# Designing a minibinder for Dnd system-associated protein 4

The binder covers a mostly helical surface of Dnd system-associated protein 4, where nonpolar side chains and glycines lie among polar and charged residues. It is a 65-residue minibinder that lays four strands across this surface.

Target sequence: MEKLFTEINKRNVHYGNYVEQIKDLFARKQESLKKQDDKFFSKYWQVYAWAAIIGFKNDKREEGADLPFQSSFQYQMITNGSDTIANGLLLMAIGKVKTKEVKDILNSRKLLTVISEYAEGGAKHILEIRQTPGFERKFDSPDDYLIEIIKRK

Starting binder sequence: QYIEMEVEDKDFTEDGIAVAELDYPDGSFAVALFEIKGDYLYVLMVVFDKNGNATQYKFKFKLVR

Predicted complex (target, then binder):
Amino acid sequence: MEKLFTEINKRNVHYGNYVEQIKDLFARKQESLKKQDDKFFSKYWQVYAWAAIIGFKNDKREEGADLPFQSSFQYQMITNGSDTIANGLLLMAIGKVKTKEVKDILNSRKLLTVISEYAEGGAKHILEIRQTPGFERKFDSPDDYLIEIIKRK
Amino acid sequence: QYIEMEVEDKDFTEDGIAVAELDYPDGSFAVALFEIKGDYLYVLMVVFDKNGNATQYKFKFKLVR
Repeated sequence: MEKLFTEINKRNVHYGNYVEQIKDLFARKQESLKKQDDKFFSKYWQVYAWAAIIGFKNDKREEGADLPFQSSFQYQMITNGSDTIANGLLLMAIGKVKTKEVKDILNSRKLLTVISEYAEGGAKHILEIRQTPGFERKFDSPDDYLIEIIKRK
Repeated sequence: QYIEMEVEDKDFTEDGIAVAELDYPDGSFAVALFEIKGDYLYVLMVVFDKNGNATQYKFKFKLVR
């Protein structure tokens, strides 16, 4: 397992259009004058990880999602920020690809694709909740907003 | 603040790997990877609380045979 974790950190993670949209909503706005945007996320990997966790928790996976080559970052960015989150994402992906074939469990490219498909599904879920009637930007803290999104199935 | 877990040989792959997911009543959840190496069971577990915070746990158990 150590070889897998070392190899995956060197690979690029690709993300889709739903992750791109929530990235614009929650991360790119640190140049924004809006106070709420500055409190959520300062790094792209944080939004990606958040979306992936929500996707895994709610079993929302966009299988076969379009993951453009240009929309990428190195997985090491997650590990440098939090090896706990990086390990958690990998463990969840391993659980979803567990098969009779051990090589799929140790395939770093397949694992990253699974994480990205769950991130895309989680991002779609976040966008759908955000557009629910009566759901508005009235939360004073990021924790309250994140808790509300996690509670909605 | 600890969880007792039972594992059986049939739950592991040929390489001695098992993965489990645990849901807790407070809305938190955990993912654990188990690896048998020689006489030891190694566990890597990540717990995500209801607020999205993550905590990592590592355990090493001696297998009783």

All structures and shifts in binding described here come from computation, and none has been checked by experiment.

## 1. V46Q

Problem: What does V46Q, in the binder's third strand, do?

Solution: The variant is predicted to bind far worse than the start. Val46 rests against the target's Asn87 and Gly88, whereas glutamine leaves the binder with no reliable placement. A longer, polar side chain probably fits poorly so close to the helix.

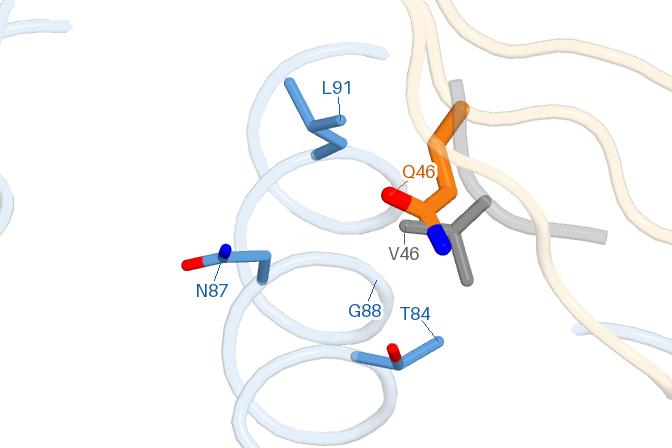
V46Q, with the old side chain gray, the new one orange, and target Thr84, Asn87, Gly88 and Leu91 blue. Here and below, any dashes link polar atoms that lie close in one sampled model; only those that persist from model to model count as bonds in the text.

## 2. A32I and V46Y

Problem: How does V46Y fare alongside A32I in the second strand?

Solution: The pair is expected to be a much weaker binder than the start. Ala32 only grazes target Leu91, and the variant has no convincing docked arrangement. Tyrosine may crowd valine's place over target Gly88, but the two effects cannot be separated.

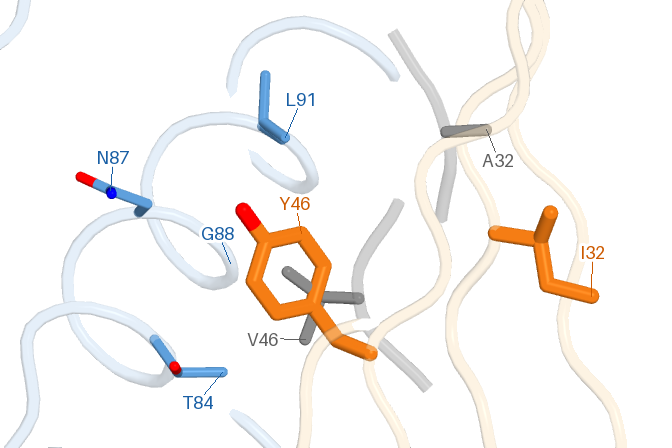
V46Y and A32I near target Thr84, Asn87, Gly88 and Leu91.

## 3. Q56H

Problem: What follows from Q56H in the fourth strand?

Solution: By the model, it is less likely to bind than the start. Gln56 hydrogen-bonds to target Thr84 and Asn87; with histidine, the binding geometry becomes uncertain. A rigid ring may be unable to reproduce the flexible amide's bonds.

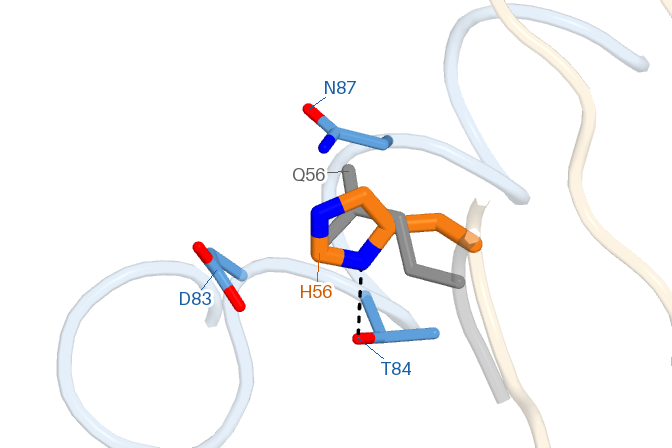
Q56H beside target Asp83, Thr84 and Asn87.

## 4. F59Y

Problem: Does F59Y, also in the fourth strand, matter?

Solution: Predicted binding is about the same. Neither ring keeps contact with the target, so the added hydroxyl presumably has little to act on. The start remains the best design so far.

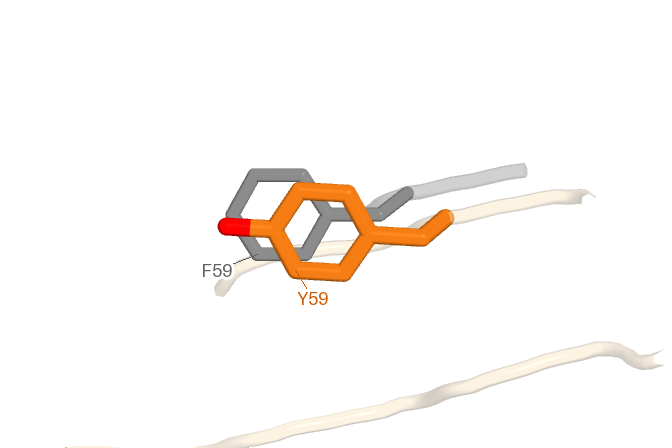
F59Y, with no target residue near enough to draw.

## 5. E21R

Problem: What happens when E21R reverses a charge in the first strand?

Solution: The variant scores far above the start in the prediction. Glu21 merely brushes target Lys96, while Arg21 hydrogen-bonds to the backbone of target Phe56 and Lys57. Arginine's reach and its hydrogen-bond donors probably explain the gain. This becomes the best design so far.

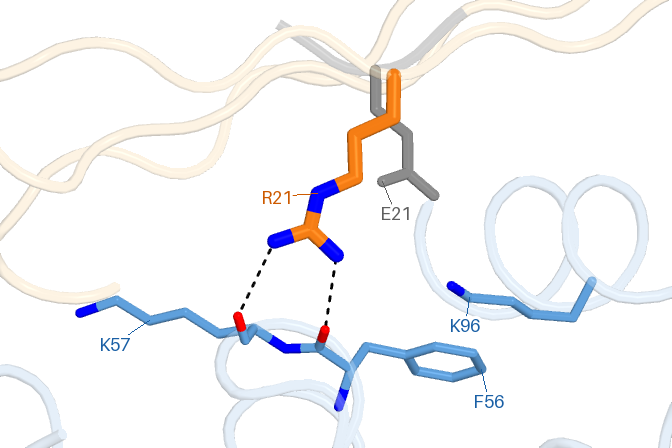
E21R with target Phe56, Lys57 and Lys96.

## 6. V46K and F48Y

Problem: With Arg21 in place, what do the third-strand changes V46K and F48Y do?

Solution: Binding is predicted to be far worse. Val46 covers target Asn87 and Gly88, and Phe48 meets target Ile53, Gly88 and Met92; the variant cannot be placed with confidence. Burying a charge, a hydroxyl or both may be too costly.

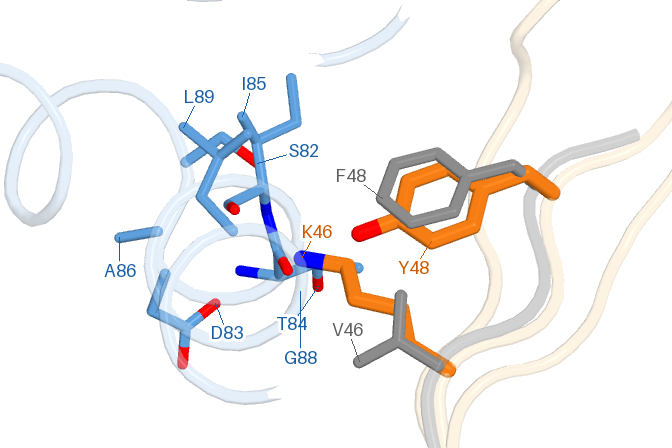
V46K and F48Y overlaid on the earlier design's pose, near target Thr84, Ile85, Gly88 and Leu89.

## 7. L33V

Problem: How does shortening a second-strand side chain with L33V play out?

Solution: A weaker binder is expected. Leu33 touches target Met1 and Leu91; valine keeps both and adds Ile94. However, binder Ile17 loses target Met1, and Arg21 comes near the like-charged target Lys96, so the cost may be indirect.

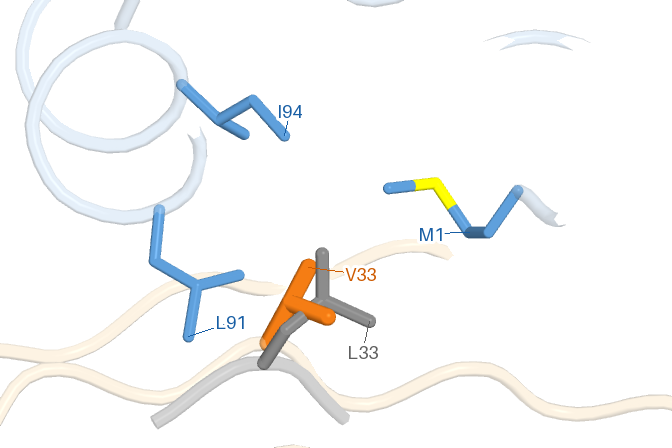
L33V among target Met1, Leu91 and Ile94.

## 8. G52Y

Problem: What does G52Y do in the fourth strand?

Solution: Computed binding stays about level, and the change is not kept. Gly52 hardly reaches target Ile150, whereas tyrosine lies against Ile53, Ile54, Lys57 and Ile150. Binder Arg21 gains a salt bridge to target Asp59, but binder Phe29 and Phe48 lose target Met92, perhaps cancelling the gains.

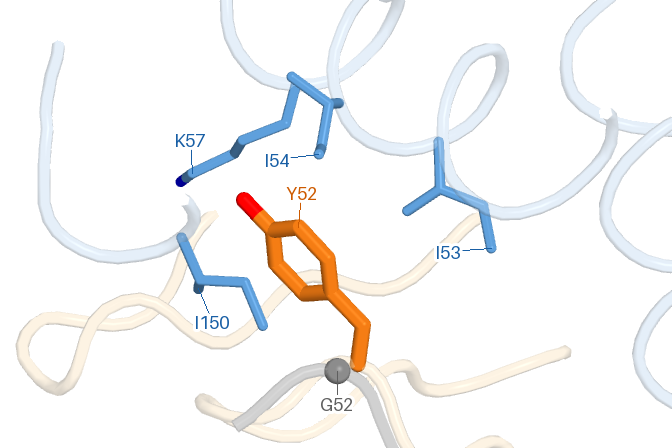
G52Y with target Ile53, Ile54, Lys57 and Ile150.

## 9. F29R and E35L

Problem: What comes of pairing F29R and E35L in the second strand?

Solution: The model finds this variant much less likely to bind. Phe29 sits against target Lys57 and Met92, and Glu35 against target Met1; after the changes, no dependable complex emerges. A positive charge beside Lys57 is a plausible cause, though neither change is tested alone.

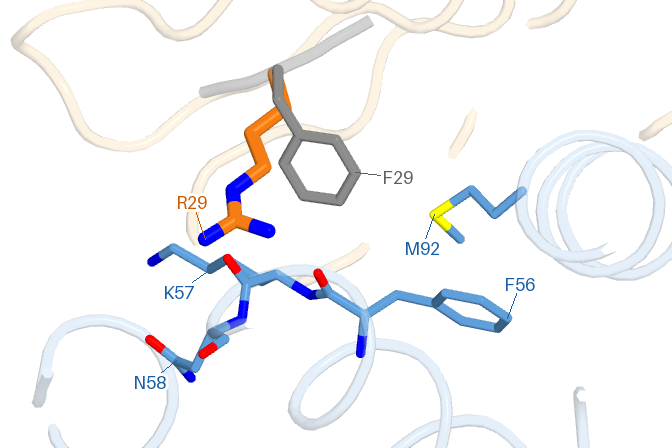
F29R overlaid on the earlier design's pose, with target Phe56, Lys57, Asn58 and Met92.

## 10. V19S and G52Y

Problem: How does G52Y fare together with V19S in the first strand?

Solution: The pair is predicted to bind better and joins Arg21 in the best design so far. Ser19 only skims target Ile94 and Gly95, which valine presses against. Tyr52 again covers target Ile53, Ile54, Lys57 and Ile150, and Arg21 pairs with target Asp59. Since G52Y alone is neutral, serine appears to help in its company, perhaps by letting the sheet settle differently.

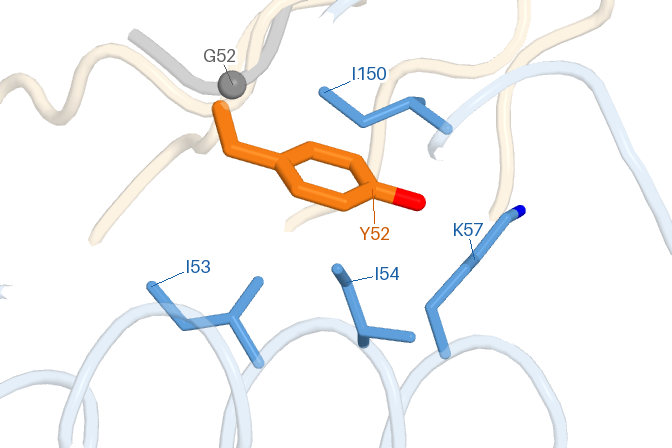
G52Y beside target Ile53, Ile54, Lys57 and Ile150.

## 11. S19V and R21E

Problem: What if S19V and R21E restore the original first strand?

Solution: In the model, this scores below the best design so far. Val19 regains its hold on target Ile94 and Gly95, but Glu21 gives up arginine's bonds to target Phe56, Lys57 and Asp59. Either reversal may contribute.

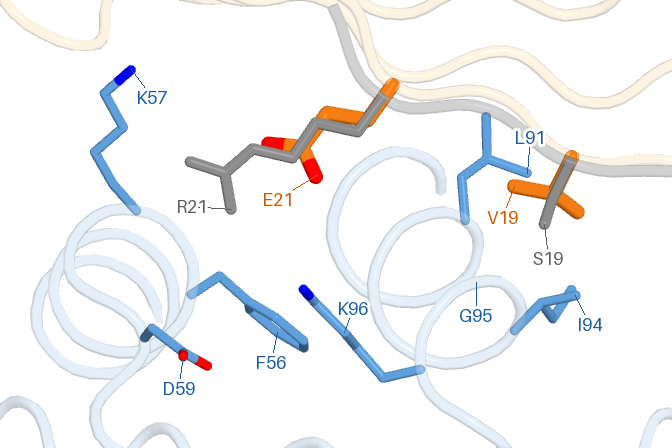
R21E and S19V with target Phe56, Lys57, Asp59, Ile94, Gly95 and Lys96.

## 12. T55I

Problem: What is the effect of T55I in the fourth strand?

Solution: Expected binding is essentially unchanged, and Thr55 stays. Both side chains scarcely reach target Thr84, so the extra nonpolar surface probably goes unused.

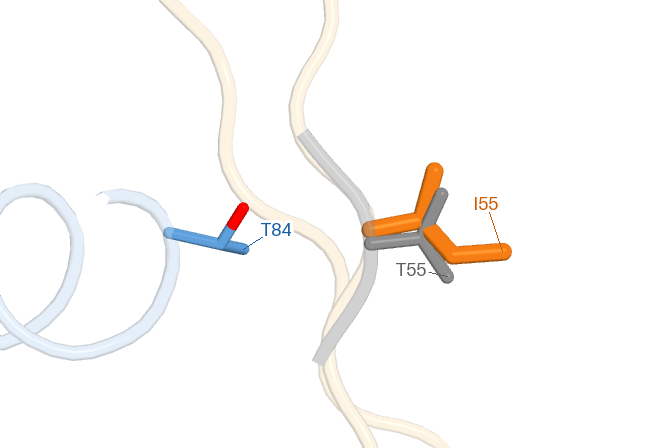
T55I next to target Thr84.

## 13. M45W and A54S

Problem: How do M45W in the third strand and A54S in the fourth perform?

Solution: The variant is expected to be a weaker binder. Trp45 loses methionine's faint contact with target Leu91, and Ser54, like alanine, only grazes target Thr84 and Ile85. Binder Gln56 gains a hydrogen bond to target Asp83, but binder Asp23 loses its salt bridge to target Lys57, which may matter more.

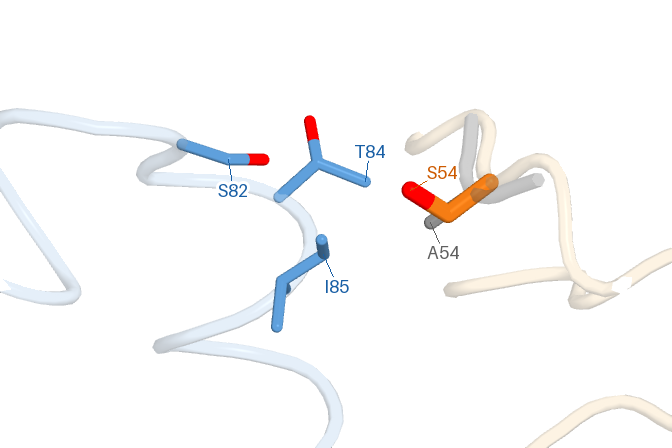
A54S near target Ser82, Thr84 and Ile85.

## 14. R21E

Problem: What does R21E do on its own?

Solution: It is predicted to bind worse. Glu21 touches target Phe56 and forms a salt bridge with Lys96, but this apparently cannot replace arginine's backbone hydrogen bonds and its pairing with target Asp59.

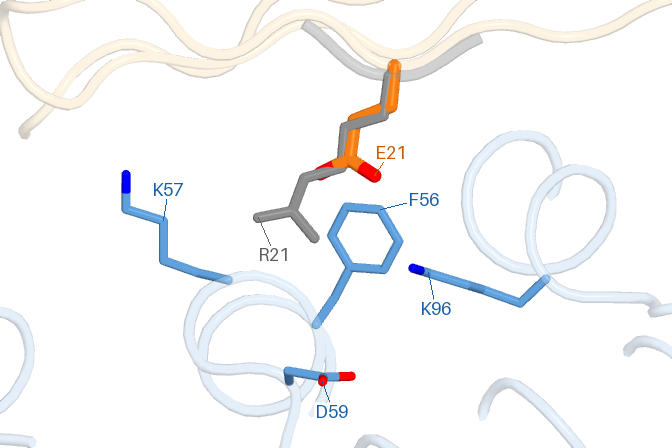
R21E with target Phe56, Lys57, Asp59 and Lys96.

## 15. M45Y and Y52P

Problem: What results from combining M45Y with Y52P?

Solution: Modelled binding falls far below that of the best design so far. Tyr45 makes no lasting contact, and Pro52 keeps only target Ile150 of tyrosine's partners. Binder Asp23 and Asn51 also lose target Lys57 and Ile147, respectively. Proline may distort the fourth strand, although M45Y could share the blame.

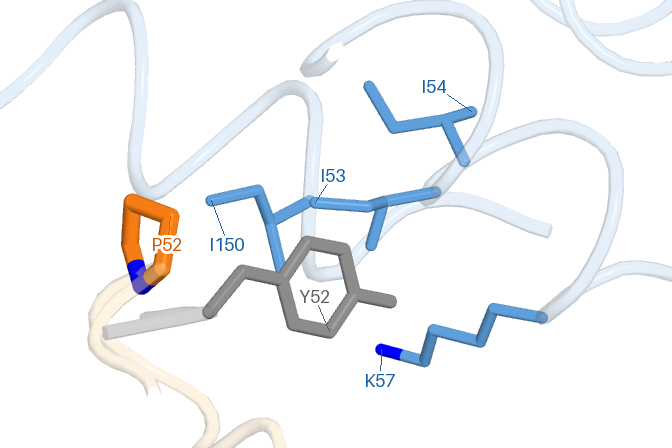
Y52P with target Ile53, Ile54, Lys57 and Ile150.

## 16. F29W

Problem: How does the larger ring of F29W fare?

Solution: The variant is less likely to bind, by the model. Trp29 keeps target Ile53 and Lys57 but trades Phe56 for Met92. Binder Arg21, Phe48 and Asn51 lose target Asp59, Gly88 and Ile147, respectively, suggesting that the bulk shifts the interface.

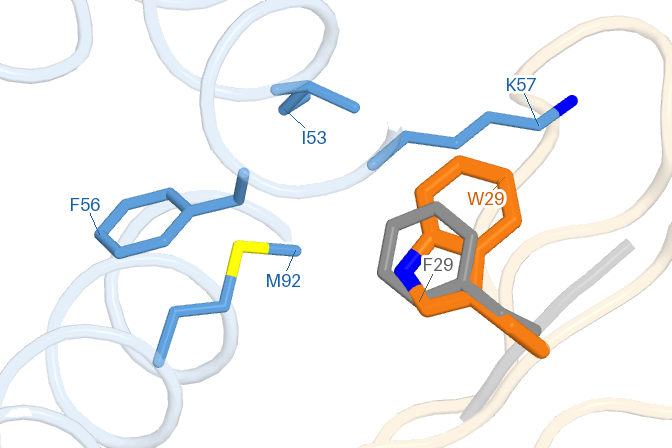
F29W among target Ile53, Phe56, Lys57 and Met92.

## 17. R21E and F29Y

Problem: What happens when F29Y accompanies R21E?

Solution: A much weaker binder is expected. Glu21 again exchanges arginine's bonds for a salt bridge to target Lys96, while Tyr29 leaves target Ile53 and Phe56 and touches Lys57 and Met92. The drop exceeds that of R21E alone, so the hydroxyl probably adds a penalty here.

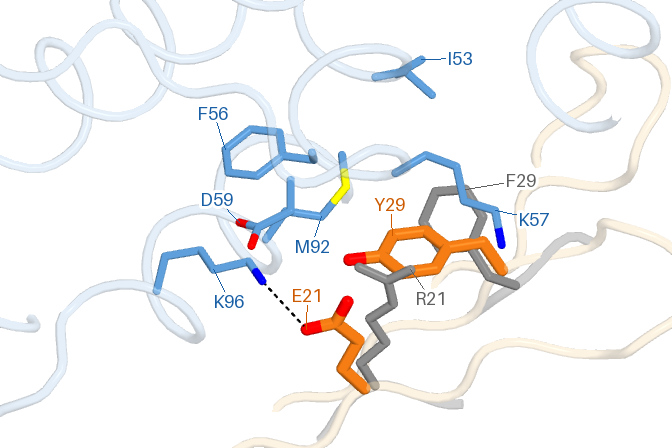
F29Y and R21E with target Ile53, Phe56, Lys57, Asp59, Met92 and Lys96.

## What this target wants from a binder

The best design overall is variant 10, which carries V19S, E21R and G52Y and is predicted to bind far better than the start.

Final sequence: QYIEMEVEDKDFTEDGIASARLDYPDGSFAVALFEIKGDYLYVLMVVFDKNYNATQYKFKFKLVR

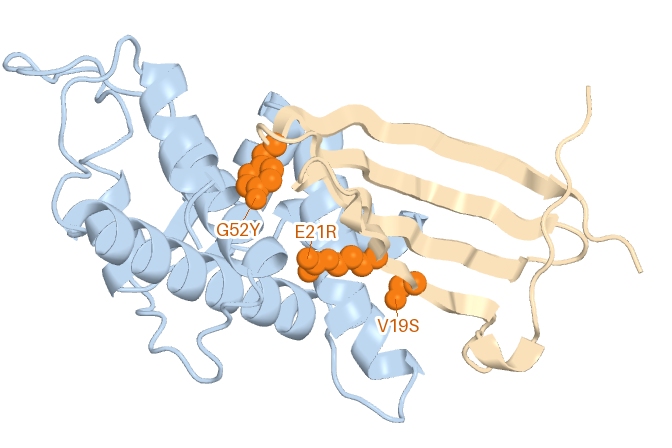
The final complex, with the target pale blue, the binder pale orange and the side chains that differ from the start as orange spheres.

The predictions favor a nonpolar sheet face, formed by binder Val31, Leu33, Leu44, Val46 and Phe48, over the target helix bearing Gly88, Leu91 and Met92. Among the residues tried, they prefer compact valine at binder position 46, leucine at 33 and phenylalanine at 29.

Around that core, they favor Arg21 for the target's Phe56 and Lys57 backbone and for Asp59, and Gln56 for the target's Thr84 and Asn87. Tyr52 is favored together with a small serine at 19, while the changes tried at 55 and 59 make little difference.

The predictions argue against long or polar side chains at 46, replacing Phe29, glutamate at 21, histidine at 56 and probably proline at 52, though some of this evidence comes from paired changes.